The site on this target, a GIY-YIG domain-containing protein from Cafeteria roenbergensis virus, poses a mixed chemical problem. A helix presents aromatic and aliphatic side chains among charged ones, with a strand and loops alongside. A binder must cover the greasy surface while satisfying the polar groups it buries.

Target sequence: MNNYNLYLLTHTIHNRTYLGITNNLQRRIRQHNCEIKGGARYTSSFLLGGNWEYHFIKGKLTKSQALSYERTIKNMRRKGKGKTPVERRMYLIYKVCINLND

The starting binder, a nanobody: QVQLQESGGGLVQAGGSLRLSCAASGRTSSISIIGWFRQAPGTEREFVAAIFRSGGTKYYADSVKGRFTISIDKAKNTVYLQMNSLKPEDTAVYYCAALASSGGRYADPYWGQGTQVTVSS

The predicted pose of the binder on its target:
């Protein structure tokens, strides 16, 4: 079943990112923005202005694929390169996710 | 949809130079990041270099840093890899690869067919 997404969030005000997975993009972004329960501790700490938005989404993943890619990218965190948090995370996503076209 | 076509590979002596080109066509404005991977026989495909289409930030694998330069000509939708001070261990098939939008903020991978680079000692 290929209903999972790997995603990267950016914040409209803060220079911050969040990498995660979900099988429900609409519900997940509402959770991150504290519109409903179930958000992540990190993203909930930015409640005082602005919102989280999807910057990147890779869909059509199995749960196992999404978990594997999320773990791989998070384990490479110190190897990110670029001037901004978004650039550093997208560099890692490129290296890992380019092989997903099968 | 995005199509990628590599060119510029060939045989070169160690210490020499080659310039690879990757011509992109189709929905090229949807490309967020594009670059090069390489694969030698009996090895896994490895990252070489990449460039953000917006802003032009460049990335290099440690093994090629200082010798290879990636660049983009947005008007021609072409990405170049200038390879200097080539070594026998640079011998591989070089693949152009891009992440490009397939709708909204969704992104999918696209690959070229590859071009052979052979560095003789």
């Amino acid at each position: 079943m290929n209903n999972y997404n790997l995603y990267l969030l950016t914040h409209t005000i803060h220079n911050r990112t969040y990498l995660g997975i979900t099988n429900n993009l609409q519900r997940r972004i509402r959770q991150h923005n504290c519109e409903i329960k179930g958000g992540a501790r990190y993203t909930s700490s930015f409640l005082l202005g602005g919102n989280w938005e999807y910057h990147f989404i890779k869909g059509k993943l199995t749960k196992s694929q999404a978990l594997s890619y999320e773990r791989t990218i998070k384990n490479m965190r110190r190897k990110g390169k670029g001037k901004t948090p978004v650039e550093r995370r997208m560099y890692l996503i490129y290296k890992v996710c380019i092989n997903l076209n099968d | 949809q995005v199509q990628l076509q590599e060119s510029g590979g060939g045989l070169v002596q160690a210490g020499g130079s080659l310039r690879l080109s990757c011509a992109a066509s189709g929905r090229t404005s949807s490309i967020s990041i594009i670059g090069w991977f390489r694969q030698a026989p009996g090895t896994e495909r490895e990252f070489v270099a990449a460039i953000f289409r917006s802003g032009g930030t460049k990335y290099y694998a440690d093994s090629v840093k200082g010798r290879f330069t990636i660049s983009i000509d947005k008007a021609k939708n072409t990405v170049y890899l200038q390879m200097n001070s080539l070594k026998p261990e640079d011998t591989a098939v070089y693949y152009c690869a891009a992440l490009a939008s397939s709708g909204g903020r969704y992104a999918d991978p696209y690959w070229g067919q590859g071009t052979q680079v052979t560095v003789s000692s």

The structures here are modeled, so every effect on binding is a prediction. Numbering runs sequentially along each chain, not by an antibody scheme. Each step makes substitutions in the reference, the best binder so far, which is initially the starting design.

## Step 1: A50S

Ala50, in the binder's CDR2, rests against target Tyr94. The prediction for A50S places it below the reference. No reliable pose emerges, so the reason is an inference: a hydroxyl may be poorly satisfied where a methyl group meets the ring.

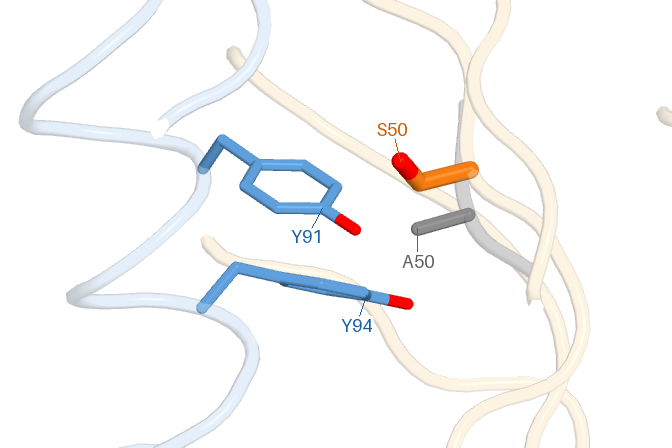
A50S near target Tyr91 and Tyr94, with the old side chain gray, the new one orange and target residues blue. Each close-up shows one of several predicted models, with close polar atoms joined by dashes; only those that persist from model to model count as bonds in the text.

## Step 2: I34F/Y59F/Y110N

CDR1 Ile34 grazes target Tyr94, and CDR3 Tyr110 grazes Ile98. CDR2 Tyr59 hydrogen-bonds to the backbone of target Lys81 and Glu87 and lies against Lys81 and Tyr91. With I34F/Y59F/Y110N, the complex is expected to be far less stable, and its pose is uncertain. Phenylalanine lacks the hydrogen-bonding hydroxyl, but either accompanying substitution could also be responsible.

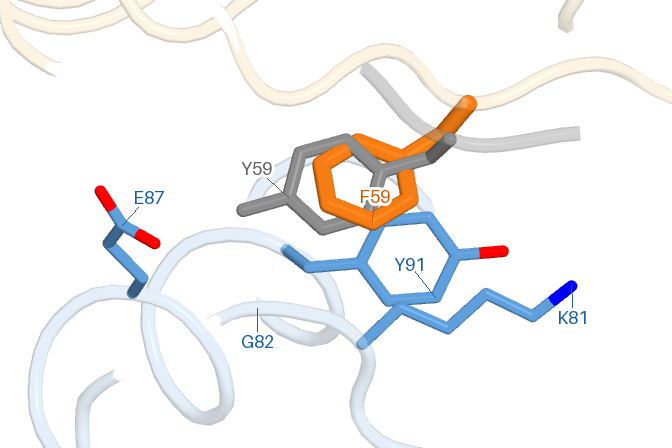
Y59F with target Lys81, Gly82, Glu87 and Tyr91.

## Step 3: G35R/Y59H/A97I

Binder Gly35 (CDR1) and Ala97 (CDR3) both hydrogen-bond through their backbones to target Tyr94, and Ala97 also touches Ile98. Tyr59 holds the target's Lys81 loop and the helix. The predicted verdict on G35R/Y59H/A97I is much worse binding, with no dependable pose. Larger side chains may crowd Tyr94, and histidine may fall short of tyrosine's partners, but these effects cannot be separated.

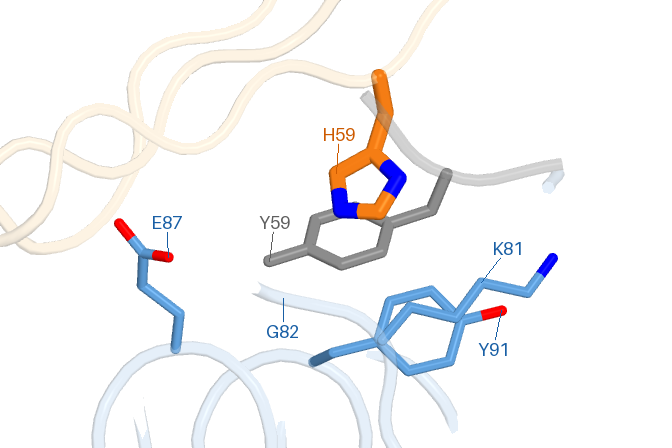
Y59H with target Lys81, Gly82, Glu87 and Tyr91.

## Step 4: Y106E

CDR3 Tyr106 lies against target Leu25, Ile57 and Gly59. Introducing Y106E lowers the predicted affinity. Glutamate only brushes Ile57, while neighboring binder Arg105 loses its packing on target His55 and its backbone hydrogen bond with Ile57. The ring probably helps seat this loop along the strand.

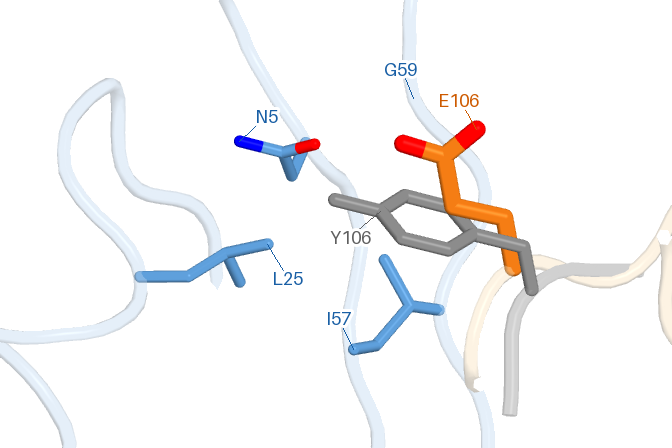
Y106E with target Asn5, Leu25, Ile57 and Gly59.

## Step 5: F52Y/L99Q/Y106V

CDR2 Phe52 contacts target Glu87 and Met90, CDR3 Leu99 covers Tyr94 and Ile98, and Tyr106 keeps its starting contacts. The binder is altered by F52Y/L99Q/Y106V, and its modeled grip loosens greatly, leaving the pose unresolved. A polar amide replacing leucine on a greasy patch is a plausible cause, though untested alone.

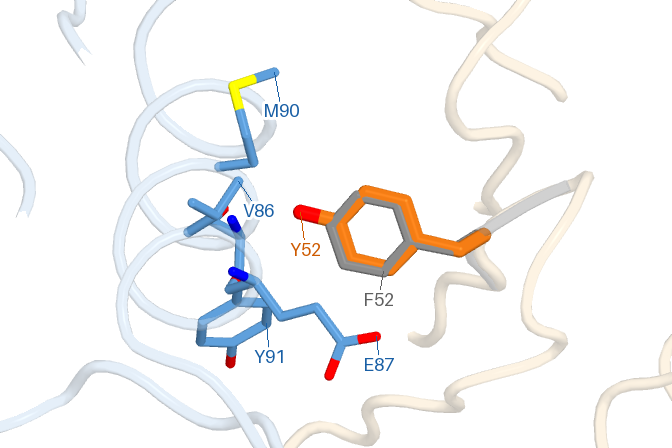
F52Y, laid onto the earlier pose, with target Val86, Glu87, Met90 and Tyr91.

## Step 6: G35K

Binder Gly35 offers target Tyr94 a backbone hydrogen bond and has no side chain. G35K is predicted to fall far below the reference, without a trustworthy pose. Lysine adds both bulk and charge beside the ring, and either could disrupt the fit.

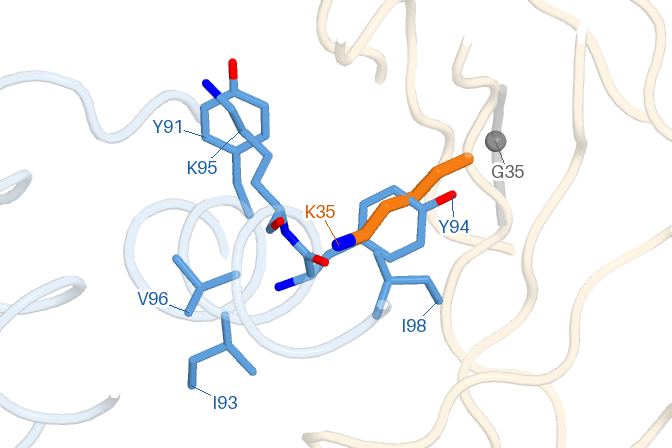
G35K, laid onto the earlier pose, with target Tyr91, Ile93, Tyr94, Lys95, Val96 and Ile98.

## Step 7: G35L

The same binder glycine, bonded to target Tyr94, now becomes leucine. With G35L, the complex is expected to be much less stable, and again no pose is convincing. Since leucine is uncharged, bulk is the likelier shared problem: Tyr94 seems to need the space glycine leaves.

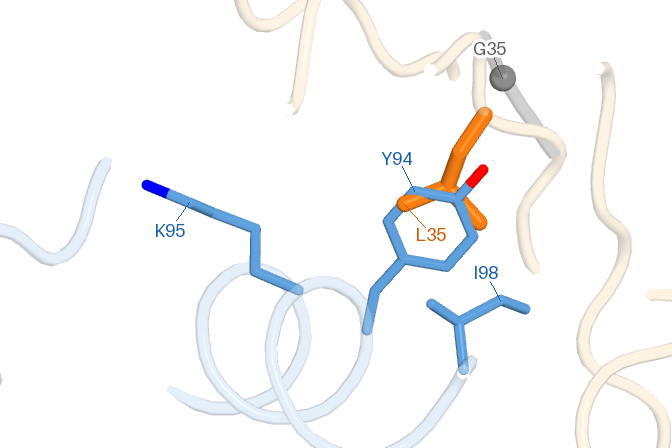
G35L, laid onto the earlier pose, with target Tyr94, Lys95 and Ile98.

## Step 8: I33P/I34L/L99T

CDR1 Ile33 presses on target Tyr94, Ile34 skims it, and CDR3 Leu99 contacts both Tyr94 and Ile98. For I33P/I34L/L99T, the computed verdict is sharply worsened binding, with no settled pose. Proline may distort the backbone and threonine offers less nonpolar surface, but no single substitution can be blamed.

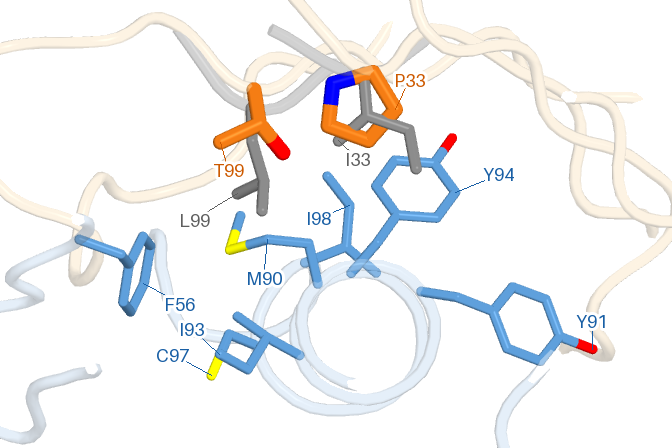
L99T and I33P, laid onto the earlier pose, with target Phe56, Met90, Tyr91, Ile93, Tyr94, Cys97 and Ile98.

## Step 9: S101I

CDR3 Ser101 has no consistent contact with the target. Introducing S101I raises the predicted affinity, and this variant becomes the reference. Isoleucine lightly touches target His55 and Met90. Binder Tyr59 gains contact with target Gly82, while binder Asp108 loses its salt bridge to Lys58. Extra nonpolar surface may help, although such light contacts explain little.

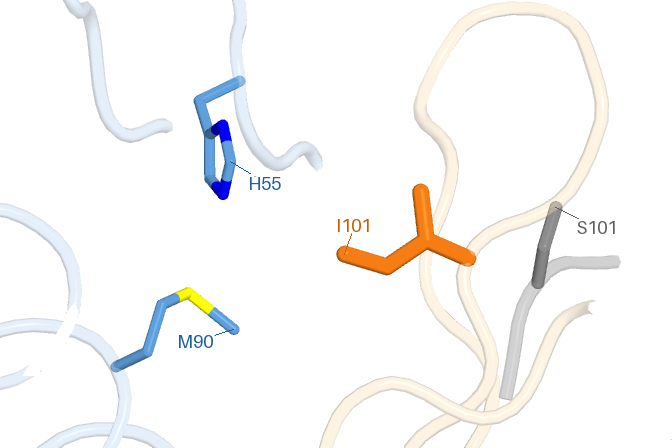
S101I with target His55 and Met90.

## Step 10: T57N

CDR2 Thr57 hydrogen-bonds to target Glu87 and packs against it. T57N loosens the binder's modeled grip. Asparagine keeps both interactions, but others shift. Binder Tyr59 gains a bond to Glu87 and loses one to the Lys81 backbone, Ile33 picks up target Met90, and Arg105 loses its packing on His55. Branched threonine may position its neighbors better, though the contacts are inconclusive.

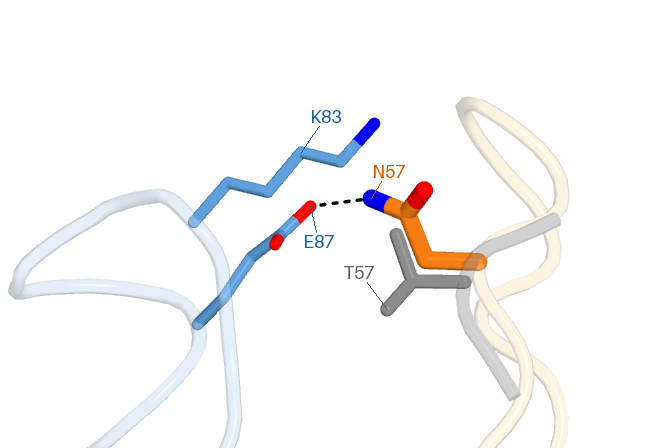
T57N with target Lys83 and Glu87.

## Step 11: F52I

CDR2 Phe52 sits against target Glu87 and Met90. The prediction puts F52I above the reference, so it is carried forward with S101I. Isoleucine retains only Glu87. Binder Tyr59 regains a hydrogen bond to the Glu87 backbone but leaves Gly82, and binder Leu99 leaves Ile98. Despite reduced packing, the smaller side chain may let CDR2 settle better against the helix.

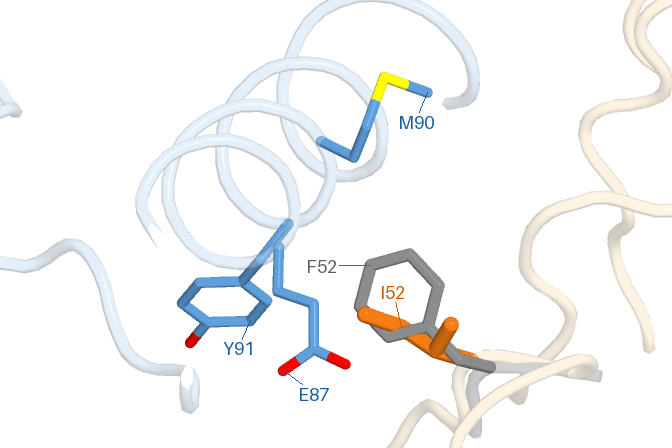
F52I with target Glu87, Met90 and Tyr91.

## Step 12: R105L

In the current reference, CDR3 Arg105 packs against target His55, hydrogen-bonds to its backbone, and pairs backbone to backbone with Ile57. Assuming the binder acquires R105L, the complex is predicted to be less stable. Leucine preserves the pairing and touches Tyr54, His55 and Ile57, but the His55 hydrogen bond disappears. Added packing apparently cannot replace a donor at this strand.

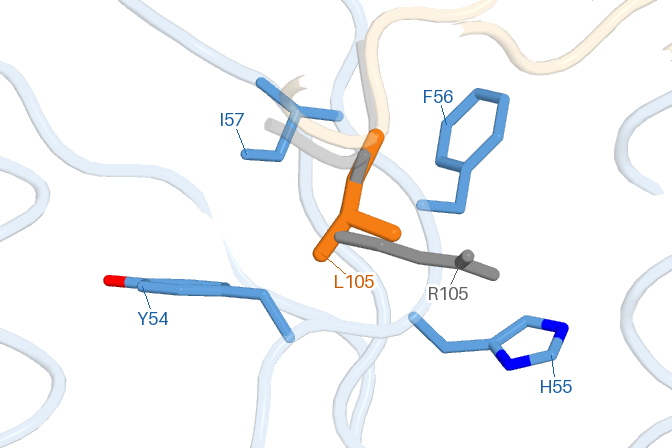
R105L with target Tyr54, His55, Phe56 and Ile57.

## Step 13: S32Y/Y106E/P109N

CDR1 Ser32 just reaches target Met90. In CDR3, Tyr106 now packs only against target Ile57, and Pro109 against Ile98. The predicted verdict on S32Y/Y106E/P109N is greatly improved binding, and all three join the reference.

Tyr32 hydrogen-bonds to target His55 and packs against His55 and Met90. Asn109 keeps the Ile98 contact and bonds to the backbone of target Cys97, Ile98 and Leu100, plausibly capping the helix end as proline cannot. Glu106 keeps the Ile57 contact. Y106E alone was unfavorable in an earlier background, so it may merely be tolerated here, and the credit cannot be divided from this step.

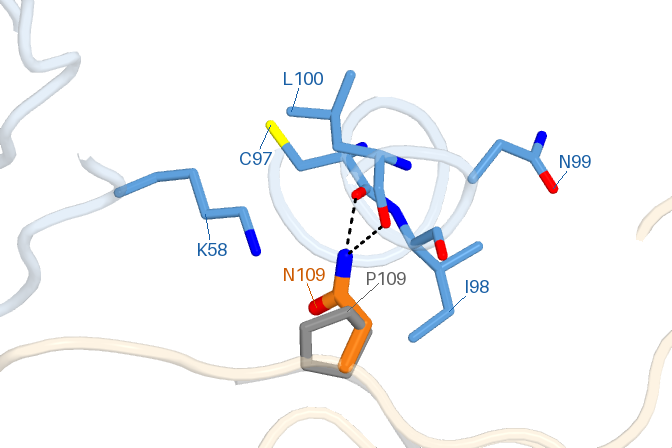
P109N with target Lys58, Cys97, Ile98, Asn99 and Leu100.

## Step 14: Y32F

Binder Tyr32 spans target His55 and Met90, hydrogen-bonding to the histidine. Introducing Y32F lowers the computed affinity. Phenylalanine keeps Met90 but loses His55 entirely, and binder Thr57 stops packing against target Glu87. Only the hydroxyl has been removed, which suggests that its hydrogen bond contributes and holds the ring in place.

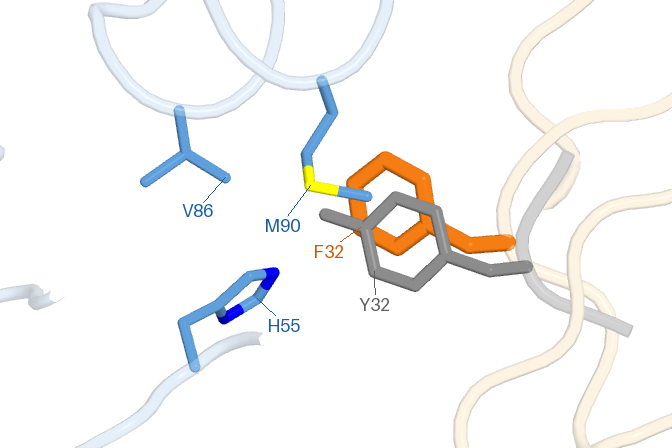
Y32F with target His55, Val86 and Met90.

## Step 15: G35I

Binder Gly35 still makes its backbone hydrogen bond to target Tyr94. G35I greatly loosens the predicted grip, and no credible pose results. As with lysine and leucine, there is probably too little room, even with the interface strengthened elsewhere.

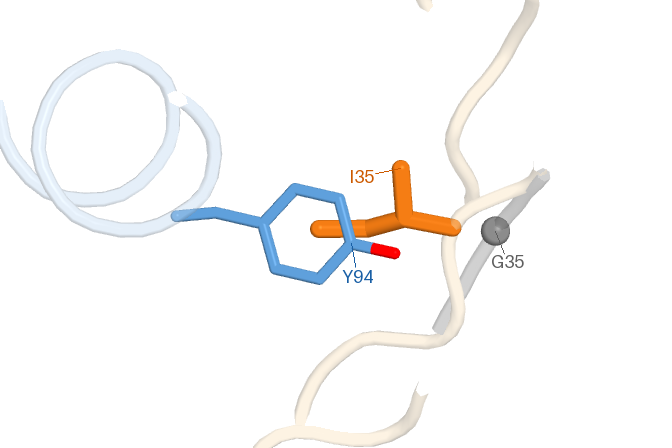
G35I, laid onto the earlier pose, with target Tyr94.

## Step 16: Y32A/A50G/A107W

Binder Tyr32 engages target His55 and Met90, and Ala50 touches Tyr94. CDR3 Ala107 packs against target Phe56 and pairs with the Ile57 backbone. Y32A/A50G/A107W is predicted to rank far below the reference.

Ala32 has no lasting contact, and Gly50 scarcely meets Tyr94. Trp107 reaches target Phe56, Lys58, Ile93 and Cys97 but loses the backbone pairing. Binder Arg105 loses its Tyr54 contact and His55 hydrogen bond, and Trp111 its bond to the Ile98 backbone. Tryptophan may wedge CDR3 away, though the two truncations could equally explain the drop.

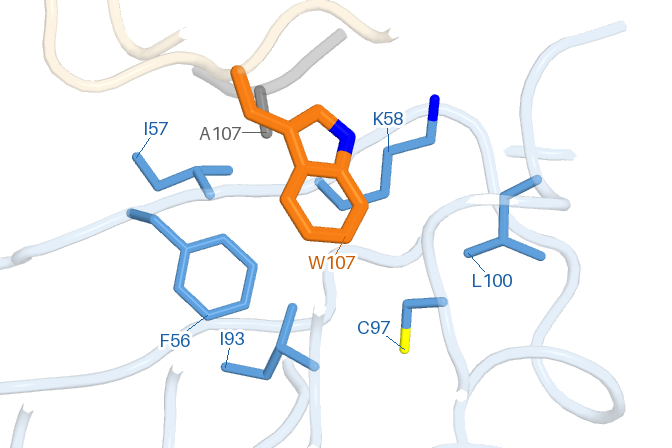
A107W with target Phe56, Ile57, Lys58, Ile93, Cys97 and Leu100.

## What the target wants

The best design is the reference from step 13, carrying S32Y/F52I/S101I/Y106E/P109N. It has a confidently modeled interface and is predicted to bind far better than the start.

Final sequence: QVQLQESGGGLVQAGGSLRLSCAASGRTSSIYIIGWFRQAPGTEREFVAAIIRSGGTKYYADSVKGRFTISIDKAKNTVYLQMNSLKPEDTAVYYCAALAISGGREADNYWGQGTQVTVSS

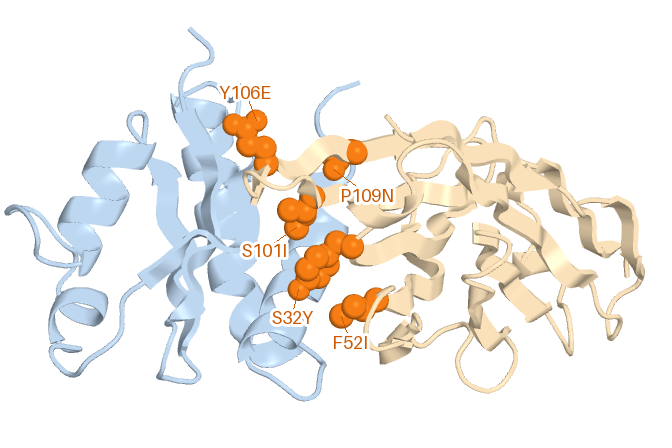
The final complex, with the target pale blue, the binder pale orange and side chains that differ from the start as orange spheres.

The predictions favor a close, largely nonpolar enclosure for target Tyr94. Binder Ile33, Phe37, Phe47, Ala50 and Leu99 line it, while Gly35 and Ala97 supply backbone hydrogen bonds. Framework Phe37 and Trp111 also cover target Ile98. Keep glycine at binder position 35 and alanine at 50: added bulk at the first and serine at the second are disfavored.

Along the target strand, the models favor backbone pairing with Ile57 through binder Arg105 and Ala107, plus hydrogen bonds to His55 from Tyr32 and Arg105. Avoid purely nonpolar replacements for those two. Isoleucine suits binder position 101, where it ends up against target Phe56, while Glu106 has no demonstrated benefit of its own.

Near target Glu87 and Lys81, the predictions favor binder Ile52 and Thr57, with Tyr59 retained for its hydrogen bonds. At the helix end, Asn109 appears well matched to the target backbone. Both Tyr59 and Asn109 were tested only in combinations, so their support is weaker. Throughout, the predictions favor preserving hydrogen bonds and room for Tyr94 over simply adding hydrophobic bulk.